The target was an isochorismatase-like domain-containing protein from Pseudomonadota: MENTSAPGNSDLVLLALHYQNENCHIDGKIKVGIKQDADWRYDTLDTAKRLFSGMRAANVSIVHVRLAVRPDHRDVIPNNFIFRQWIELGAWAEGSWGVEFYEGLQPLEHEYVVTHTRNNAFYNSQLDDIMQLLKPKRLAIAGVSTAYVVECTARHASDVGYNTIVVSDACSTATREMHNNALSAMELIASIKTTDELIAEIQPESPA

The starting binder was an antibody Fv: VH: QVQLQESGPGLVKPSETLSLTCTVSGFSISRKFWHWVRQAPGKGLEWLGVILSNRWRDYNTPFTSRLTISVDTSKNQFSLKLSSVTAADTAVYYCAYLSPVDDSHWGQGTLVTVSS VL: EIVLTQSPDFQSVTPKEKVTITCRASQSVLNFLHWYQQKPDQSPKLLIKHASELQSGIPSRFSGSGSGTDFTLTINSLEAEDAATYYCQQTMSDQVTFGQGTKLEIK

Computed backbone of the complex, before any changes:
């Protein structure tokens, strides 16, 4: 059976999480991962660009999840260190350069963008509504940071019934150890795959 | 240069309300977490509570019924009120900025004695 | 509530010796553990932030180590001006807590 033209004919959607200047750019206010190993963050972002290219070439929908809060931070509940840090730094303010997508990782005009204010992309956002429109069987999840938005979103997606894939080489966090621990902790609830492994699945080799 | 300065009465009668003000200079008080800490004579440091603007507060559990912390943004000040005081509330009271990202800044402390 | 237990409560030490003070947390605080020095009639002074980050202007004889639940403040070659009370503090929780303090006295 040939795939005859419908966008999203694969049952895969990519969730691209927080590829934004605030946490990805050297001049961003959130230095997690960059302070520890900026080269790893840059390698991660280059891999994410290749992941985006592969998904687009295969007509897989990309849903971009951006983090943005009110400029006065009154929508941020400061119940842990991460959120207290955001308030003190003035991070993630709507309308700032920090909330803009990192160079080379911007949405295309037709791609969905979802805004949220916490670490779970499904929590208090329009992501569920978009999933009702796209109806994927499988969700591939990539982003920054592995141990927070990626893990929180992957655990939620798996728990509500999606076949969940974490694209390991397109994610990074503070340290390699933290990254590997997060991936290990998710092995029973998500498939861990590289960008190349995922691309190979959606563009299988022709039968010889 | 950041400075914090406590002010208020040094003597309070039992059952009355202890009231202190911290004046902040060198920083805007907005978007920052401001703390009160006290130290009874010869004892350790006891955290009382924190405020972010007048919209979010957290108090050390034993004090939740007696303690109010508030901010006056126009004066760049935050304040402490502790009701129904007893001799056990005699202490040096410090206001402090305990930053998640920067250095800490402490006031010099003010002794408040609860005595009839 | 995260309880911080310091050890020892009091120590009398000889100048130029190595001093070790420990702080144990009742649950993990990751590296959100800080060390303060307080001299008589003075405000607390931050020495070490995030378990091991020596603050500007603090002598290099001070160092911190540990993560999770077990933390150590070390004074390498103690000096007379180091006579003080030392407190650990955690900021993992929004309920900030301090250890009970360790008083160092010079023989």
């Amino acid at each position: 059976m040939e795939n005859t033209s419908a966008p999203g004919n694969s049952d895969l959607v990519l969730l691209a999480l927080h590829y934004q200047n605030e946490n990805c750019h050297i001049d961003g206010k959130i230095k997690v991962g960059i302070k520890q190993d900026a080269d790893w963050r840059y390698d991660t972002l280059d891999t994410a660009k290749r992941l985006f290219s592969g998904m687009r070439a295969a007509n897989v929908s990309i849903v971009h999840v951006r983090l943005a809060v009110r400029p006065d931070h009154r929508d941020v509940i400061p119940n842990n260190f991460i959120f207290r840090q955001w308030i003190e730094l003035g991070a993630w303010a709507e309308g700032s350069w920090g909330v803009e997508f990192y160079e080379g990782l911007q949405p295309l005009e037709h791609e969905y963008v979802v805004t949220h204010t916490r670490n779970n992309a499904f929590y208090n956002s329009q992501l569920d509504d978009i999933m009702q429109l796209l109806k994927p069987k499988r969700l591939a999840i990539a982003g920054v940071s592995t141990a927070y938005v990626v893990e929180c979103t992957a655990r939620h997606a798996s728990d509500v019934g999606y076949n969940t894939i974490v694209v390991s080489d397109a994610c990074s966090t503070a340290t390699r150890e933290m990254h590997n621990n997060a991936l290990s902790a998710m092995e029973l609830i998500a498939s861990i795959k590289t960008t190349d492994e995922l691309i190979a699945e959606i563009q299988p080799e022709s039968p010889a | 240069q950041v400075q914090l300065q406590e002010s208020g009465p040094g003597l309070v009668k039992p059952s009355e309300t202890l009231s202190l003000t911290c004046t902040v200079s060198g920083f805007s008080i907005s978007r920052k977490f401001w703390h009160w800490v006290r130290q009874a004579p010869g004892k350790g440091l006891e955290w009382l509570g924190v405020i972010l603007s007048n919209r979010w507060r957290d108090y050390n559990t034993p004090f939740t019924s007696r303690l109010t912390i508030s901010v006056d943004t126009s004066k760049n000040q935050f304040s402490l009120k502790l009701s129904s005081v007893t001799a056990a509330d005699t202490a040096v009271y410090y206001c402090a900025y305990l930053s998640p990202v920067d250095d800490s800044h402490w006031g010099q402390g003010t002794l408040v004695t609860v005595s009839s | 509530e995260i309880v911080l237990t310091q050890s020892p409560d009091f120590q009398s030490v000889t100048p130029k010796e190595k001093v070790t003070i420990t702080c144990r947390a009742s649950q993990s605080v990751l590296n959100f553990l800080h060390w303060y020095q307080q001299k008589p009639d003075q405000s607390p002074k931050l020495l070490i932030k995030h378990a091991s980050e020596l603050q500007s202007g603090i002598p290099s004889r001070f160092s911190g180590s540990g993560s999770g639940t077990d933390f150590t403040l070390t004074i390498n070659s103690l000096e007379a001006e180091d006579a003080a009370t030392y407190y650990c503090q955690q900021t993992m929780s929004d309920q900030v807590t301090f250890g009970q303090g360790t008083k160092l006295e010079i023989k």

The target site centered on a helical stretch bearing F81, R84, Q85, I87, E88 and L89, bordered by loop residues from P71 to P78 and by M178. Binder residues are marked HC (heavy chain) or LC (light chain) and numbered sequentially along each chain; unmarked residues are the target's. All structures and outcomes came from a model's prediction and assessment of the interface, not from measurement.

## Trial 1: HC L52I, HC Y97V

HC L52I in CDR-H2 was paired with HC Y97V in CDR-H3. The old contacts were unknown because the starting design could not be placed reliably on the target. The pair ranked worse. Its placement was also uncertain, leaving no structural explanation.

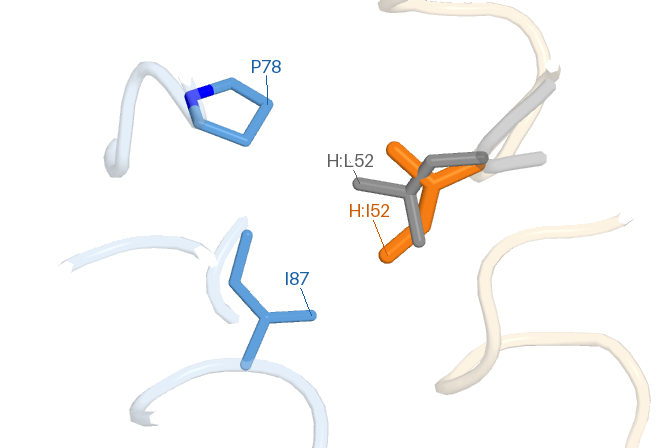
HC L52I near target P78 and I87, with the old side chain gray, the new one orange and target residues blue. In every panel, a dashed line is a polar contact in that particular model; the discussion ignores those that don't recur across predictions.

## Trial 2: HC R31G, LC S93D

HC R31G removed a positive charge from CDR-H1, and LC S93D added a negative one to CDR-L3, again with the old contacts unknown. Together they were computed to be unfavorable, and no dependable pose emerged to show why.

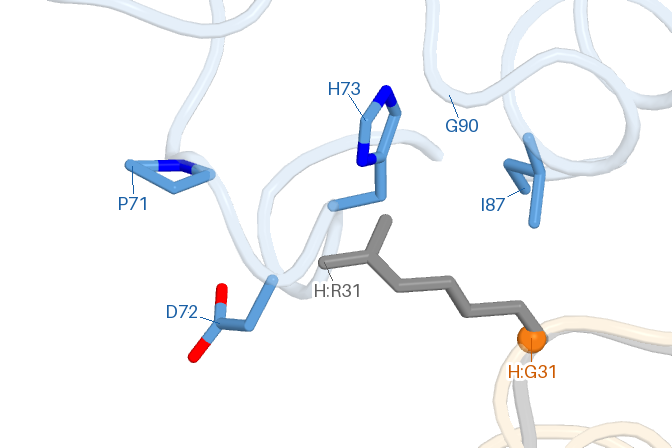
HC R31G beside target P71, D72 and H73.

## Trial 3: HC S53D

HC S53D put an acid in place of a CDR-H2 serine with no established contacts. The edit was predicted to be beneficial and gave the best design so far. The binder now had a credible pose, though HC D53 made no consistent target contact. Longer-range attraction to R74 may have contributed.

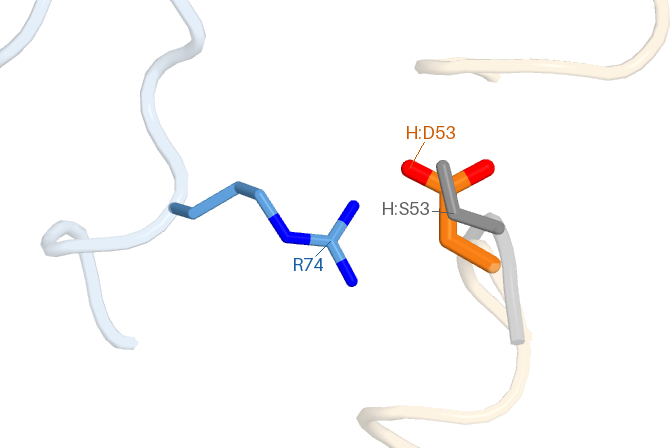
HC S53D with target R74.

## Trial 4: HC D102N

HC D102N neutralized a CDR-H3 aspartate lying close to the similarly charged E88. It ranked worse than the best design so far, and the pose became uncertain. Relieving repulsion might have been expected to help, so the contacts did not explain the result.

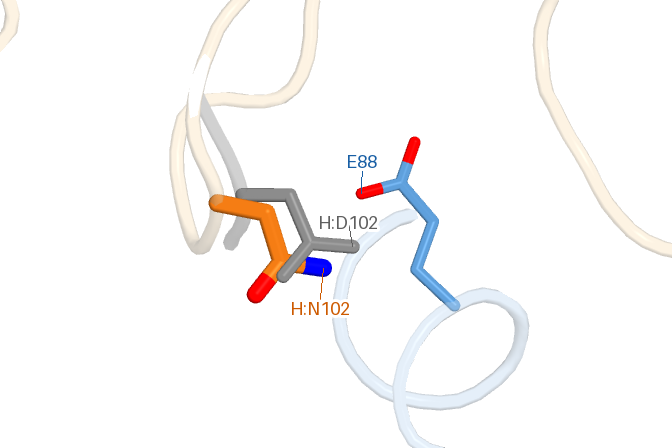
HC D102N with target E88.

## Trial 5: HC P100T

HC P100T replaced a CDR-H3 proline resting against F81 and E88. The edit was predicted to be neutral and was not kept. Threonine retained that packing and hydrogen-bonded to E88 through both backbone and side chain. However, HC F33 and HC Y97 lost their hydrogen bonds to E88, suggesting an exchange of partners without net gain.

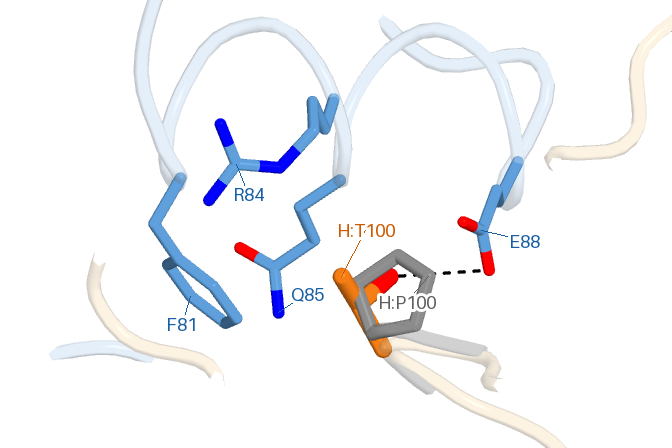
HC P100T among target F81, R84, Q85 and E88.

## Trial 6: HC W56I, HC S99R

HC W56I shrank a CDR-H2 residue lying against P78, while HC S99R replaced a serine hydrogen-bonded to E88. The variant ranked far worse and could not be placed reliably. Arginine can pair with glutamate but may have been too long here; losing the tryptophan ring could also have mattered.

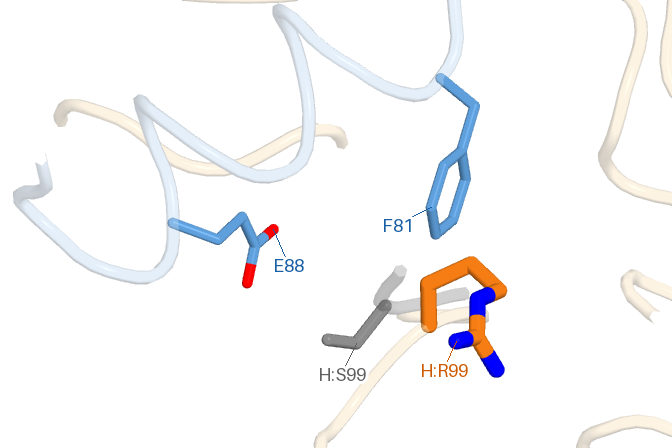
HC S99R near target F81 and E88, laid onto the earlier design's pose.

## Trial 7: HC F33Y

HC F33Y added a hydroxyl to a CDR-H1 residue that contacted P78, R84, I87 and E88 and bonded to E88 through its backbone. This was computed to be strongly unfavorable, leaving no trustworthy pose. With its neighbors unchanged, the ring may have lacked room or a partner for the polar group.

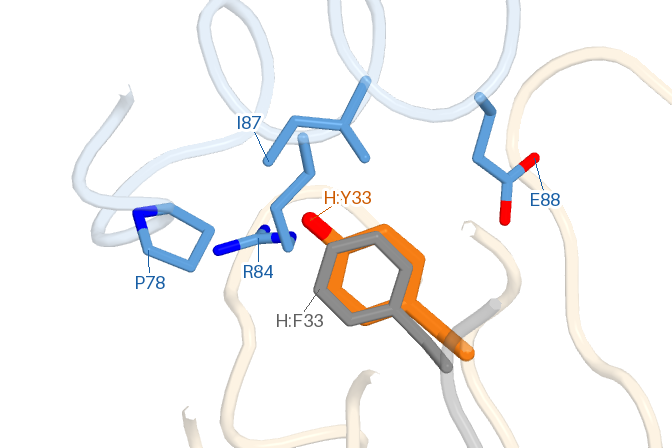
HC F33Y among target P78, R84, I87 and E88.

## Trial 8: HC F33W, HC L52M, HC V101Y

HC F33W enlarged the same ring, HC L52M altered a contact with P78 and I87, and HC V101Y replaced a valine touching Q85 and L89. The set was predicted to be strongly deleterious. The pose was unresolved, and although crowding around P78 and I87 was plausible, no single edit could be blamed.

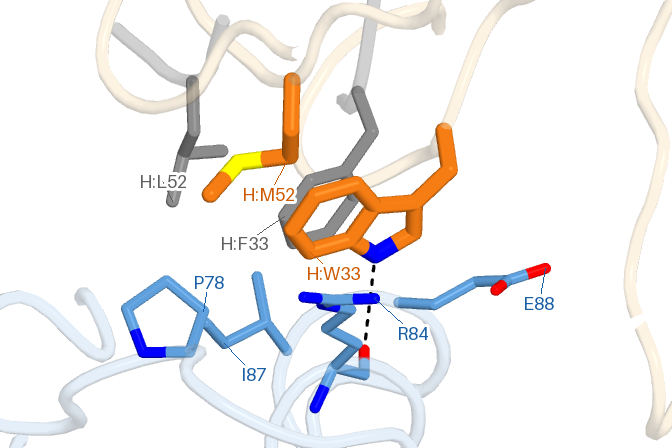
HC F33W and HC L52M near target P78, R84, I87 and E88.

## Trial 9: HC W56Y, HC V101T, LC T91L

HC W56Y changed the ring on P78, HC V101T added polarity beside Q85 and L89, and LC T91L enlarged a residue that only grazed F81 and R84. The combination ranked worse. Without a reliable pose, the cause remained open.

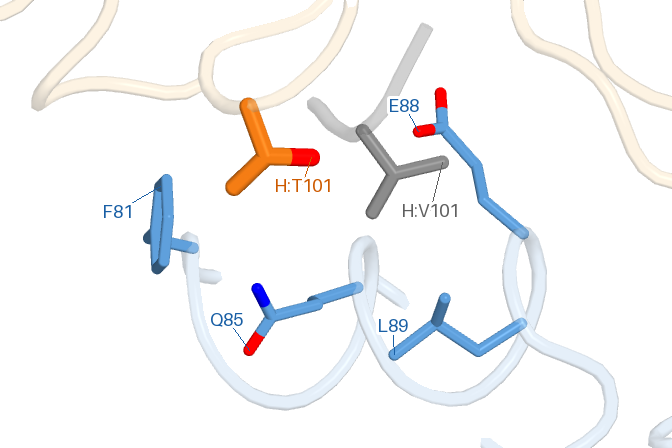
HC V101T near target F81, Q85, E88 and L89.

## Trial 10: HC R31N, HC V101H, LC F32W

HC R31N replaced an arginine that touched D72 and hydrogen-bonded to H73 and the P71 backbone. HC V101H altered the contact with Q85 and L89, and LC F32W enlarged a CDR-L1 ring against F81. These edits were computed to be unfavorable, and the placement became unclear. Asparagine's shorter reach toward the target loop was one possible cause.

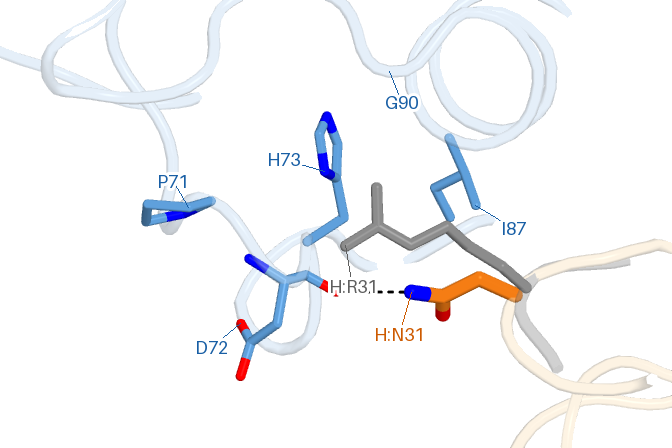
HC R31N beside target P71, D72 and H73.

## Trial 11: HC F33Y, HC P100N, LC D94Y

HC F33Y again changed the ring among P78, R84, I87 and E88. It came with HC P100N, at the contact with F81 and E88, and LC D94Y, where aspartate had only brushed N79 and R84. The variant ranked about level with the best design so far and was not kept.

HC Y33 packed against only R84 and E88, and HC N100 against only F81. LC Y94 lay against P78 and R84 and hydrogen-bonded to the P78 and N79 backbones, while the LC M92 backbone bonded to R84. These light-chain gains may have offset the cost of HC F33Y seen in trial 7.

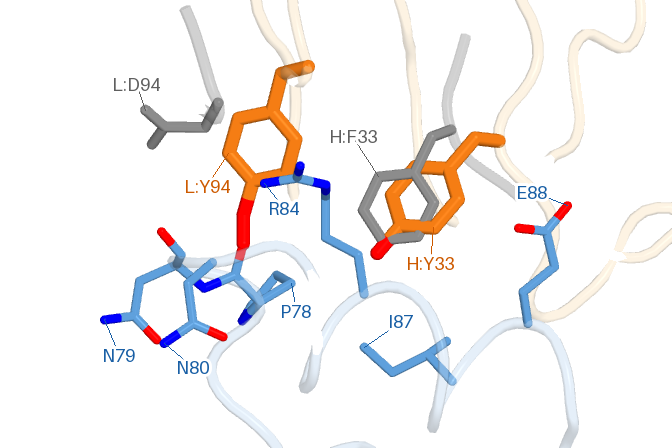
HC F33Y and LC D94Y around target P78, N79, R84 and E88.

## Trial 12: HC W56E, HC Y97K, HC P100N

HC W56E put an acid at the P78 contact, HC Y97K replaced a tyrosine that packed against and hydrogen-bonded to E88, and HC P100N removed the proline on F81 and E88. The prediction was strongly deleterious, with no dependable pose. Since HC P100N had appeared in a neutral combination, swapping aromatic rings for charges seemed the likelier cause.

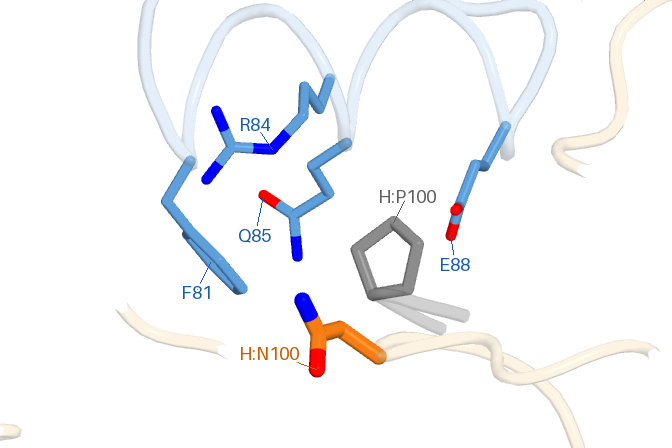
HC P100N among target F81, R84, Q85 and E88.

## Trial 13: HC W56Y, HC V101Y, LC L30W

HC W56Y changed the ring on P78, HC V101Y enlarged the residue on Q85 and L89, and LC L30W replaced a leucine with no lasting target contact. The set ranked better and became the best design so far.

HC Y56 kept the P78 contact, HC Y101 lay against Q85, and LC W30 reached M178. LC M92 gained packing on F81 and a backbone hydrogen bond to R84, LC D94 met R84, and HC D102 was no longer close to E88. Broader light-chain contact probably helped, though no edit was isolated.

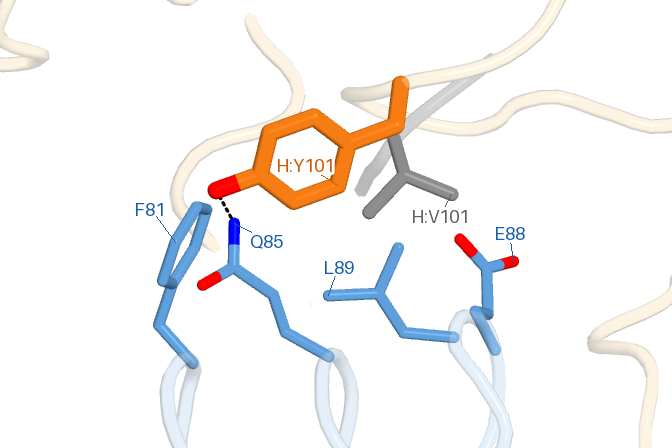
HC V101Y near target F81, Q85, E88 and L89.

## Trial 14: HC P100T, LC T91V

HC P100T replaced the proline, which by now touched only F81, and LC T91V swapped a hydroxyl for a methyl in a residue skimming F81. The pair was computed to be favorable and was carried forward.

HC T100 packed against F81 and E88 and bonded to E88 through backbone and side chain, while the LC V91 backbone bonded to R84. HC Y101 reached L89, and HC R31 settled against H73, trading its hydrogen bond to the P71 backbone for one to that of I87. HC P100T alone had been neutral, so the gain may have depended on LC T91V or the trial 13 edits.

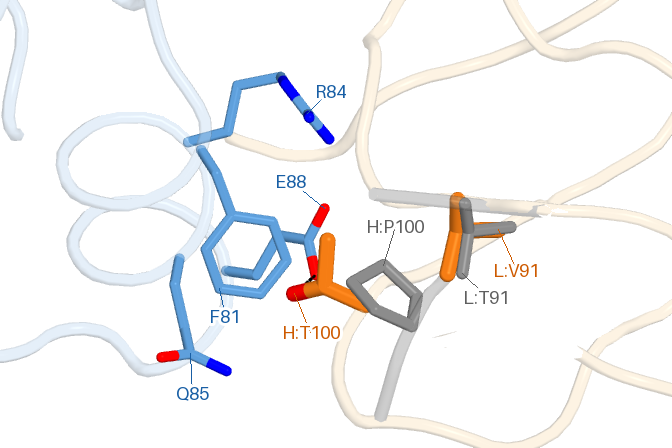
HC P100T and LC T91V among target F81, R84, Q85 and E88.

## Trial 15: HC Y56W

HC Y56W restored tryptophan where tyrosine lay against P78. It was predicted to be neutral, so tyrosine stayed. Tryptophan touched N79 as well as P78, while HC R31 lost its bond to I87. Either ring apparently sufficed, suggesting that the gain in trial 13 came from the other edits.

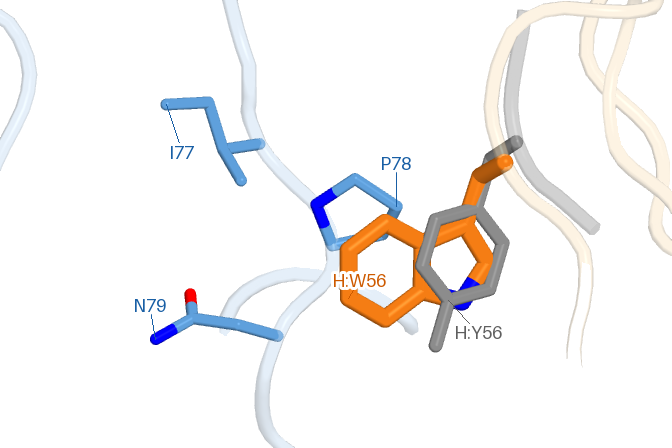
HC Y56W beside target I77, P78 and N79.

## Trial 16: HC Y56V, LC F32L

HC Y56V and LC F32L replaced the rings on P78 and F81, respectively, with smaller aliphatic groups. The pair ranked worse. Both contacts persisted, but LC M92 lost F81, and HC R31 shifted from H73 and I87 back to P71. One or both rings may have supported the surrounding packing.

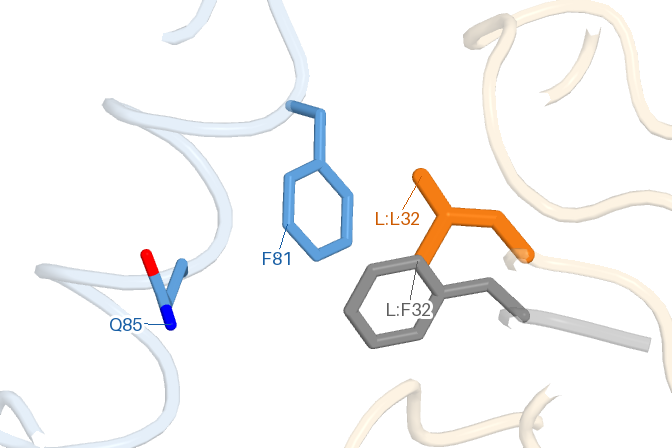
LC F32L near target F81 and Q85.

## The best design

The trial 14 design was best overall, carrying HC S53D, HC W56Y, HC P100T, HC V101Y, LC L30W and LC T91V. It ranked far better than the start, with moderate confidence in its predicted interface.

Its sequence was: VH: QVQLQESGPGLVKPSETLSLTCTVSGFSISRKFWHWVRQAPGKGLEWLGVILDNRYRDYNTPFTSRLTISVDTSKNQFSLKLSSVTAADTAVYYCAYLSTYDDSHWGQGTLVTVSS VL: EIVLTQSPDFQSVTPKEKVTITCRASQSVWNFLHWYQQKPDQSPKLLIKHASELQSGIPSRFSGSGSGTDFTLTINSLEAEDAATYYCQQVMSDQVTFGQGTKLEIK

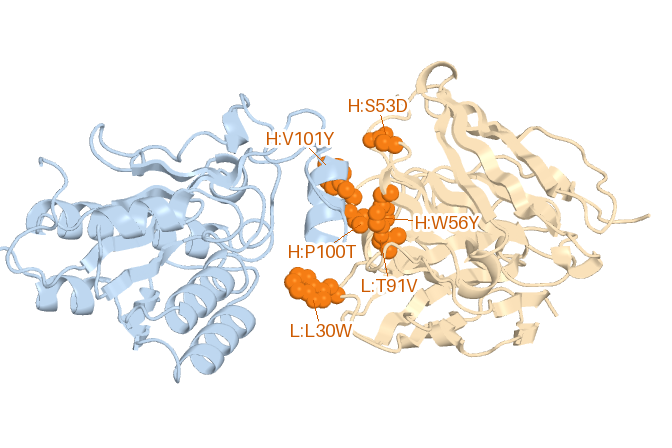
The final complex, with the target pale blue, the binder pale orange and side chains that differ from the start as orange spheres.

## What the predictions favored

The predictions favored small hydroxyl side chains at HC 99 and HC 100 bonding to E88, supported by the CDR-H3 backbone, while the backbones of LC V91 and LC M92 engaged R84. Hydrophobic packing surrounded these bonds: phenylalanine at HC 33 among P78, R84, I87 and E88, leucine at HC 52 on I87, tyrosine or tryptophan at HC 56 on P78, and phenylalanine at LC 32 on F81. HC Y101 on L89 and LC W30 on M178 were favored in combination. Arginine at HC 31 and HC 55 reached the loop around H73, and aspartate was preferred to serine at HC 53 and to asparagine at HC 102.

The clearest edits to avoid were HC F33Y on its own and HC D102N. Combined edits also argued, less directly, against long charged side chains at HC 97 or HC 99, shortening HC R31, and removing the rings at HC 56 and LC 32.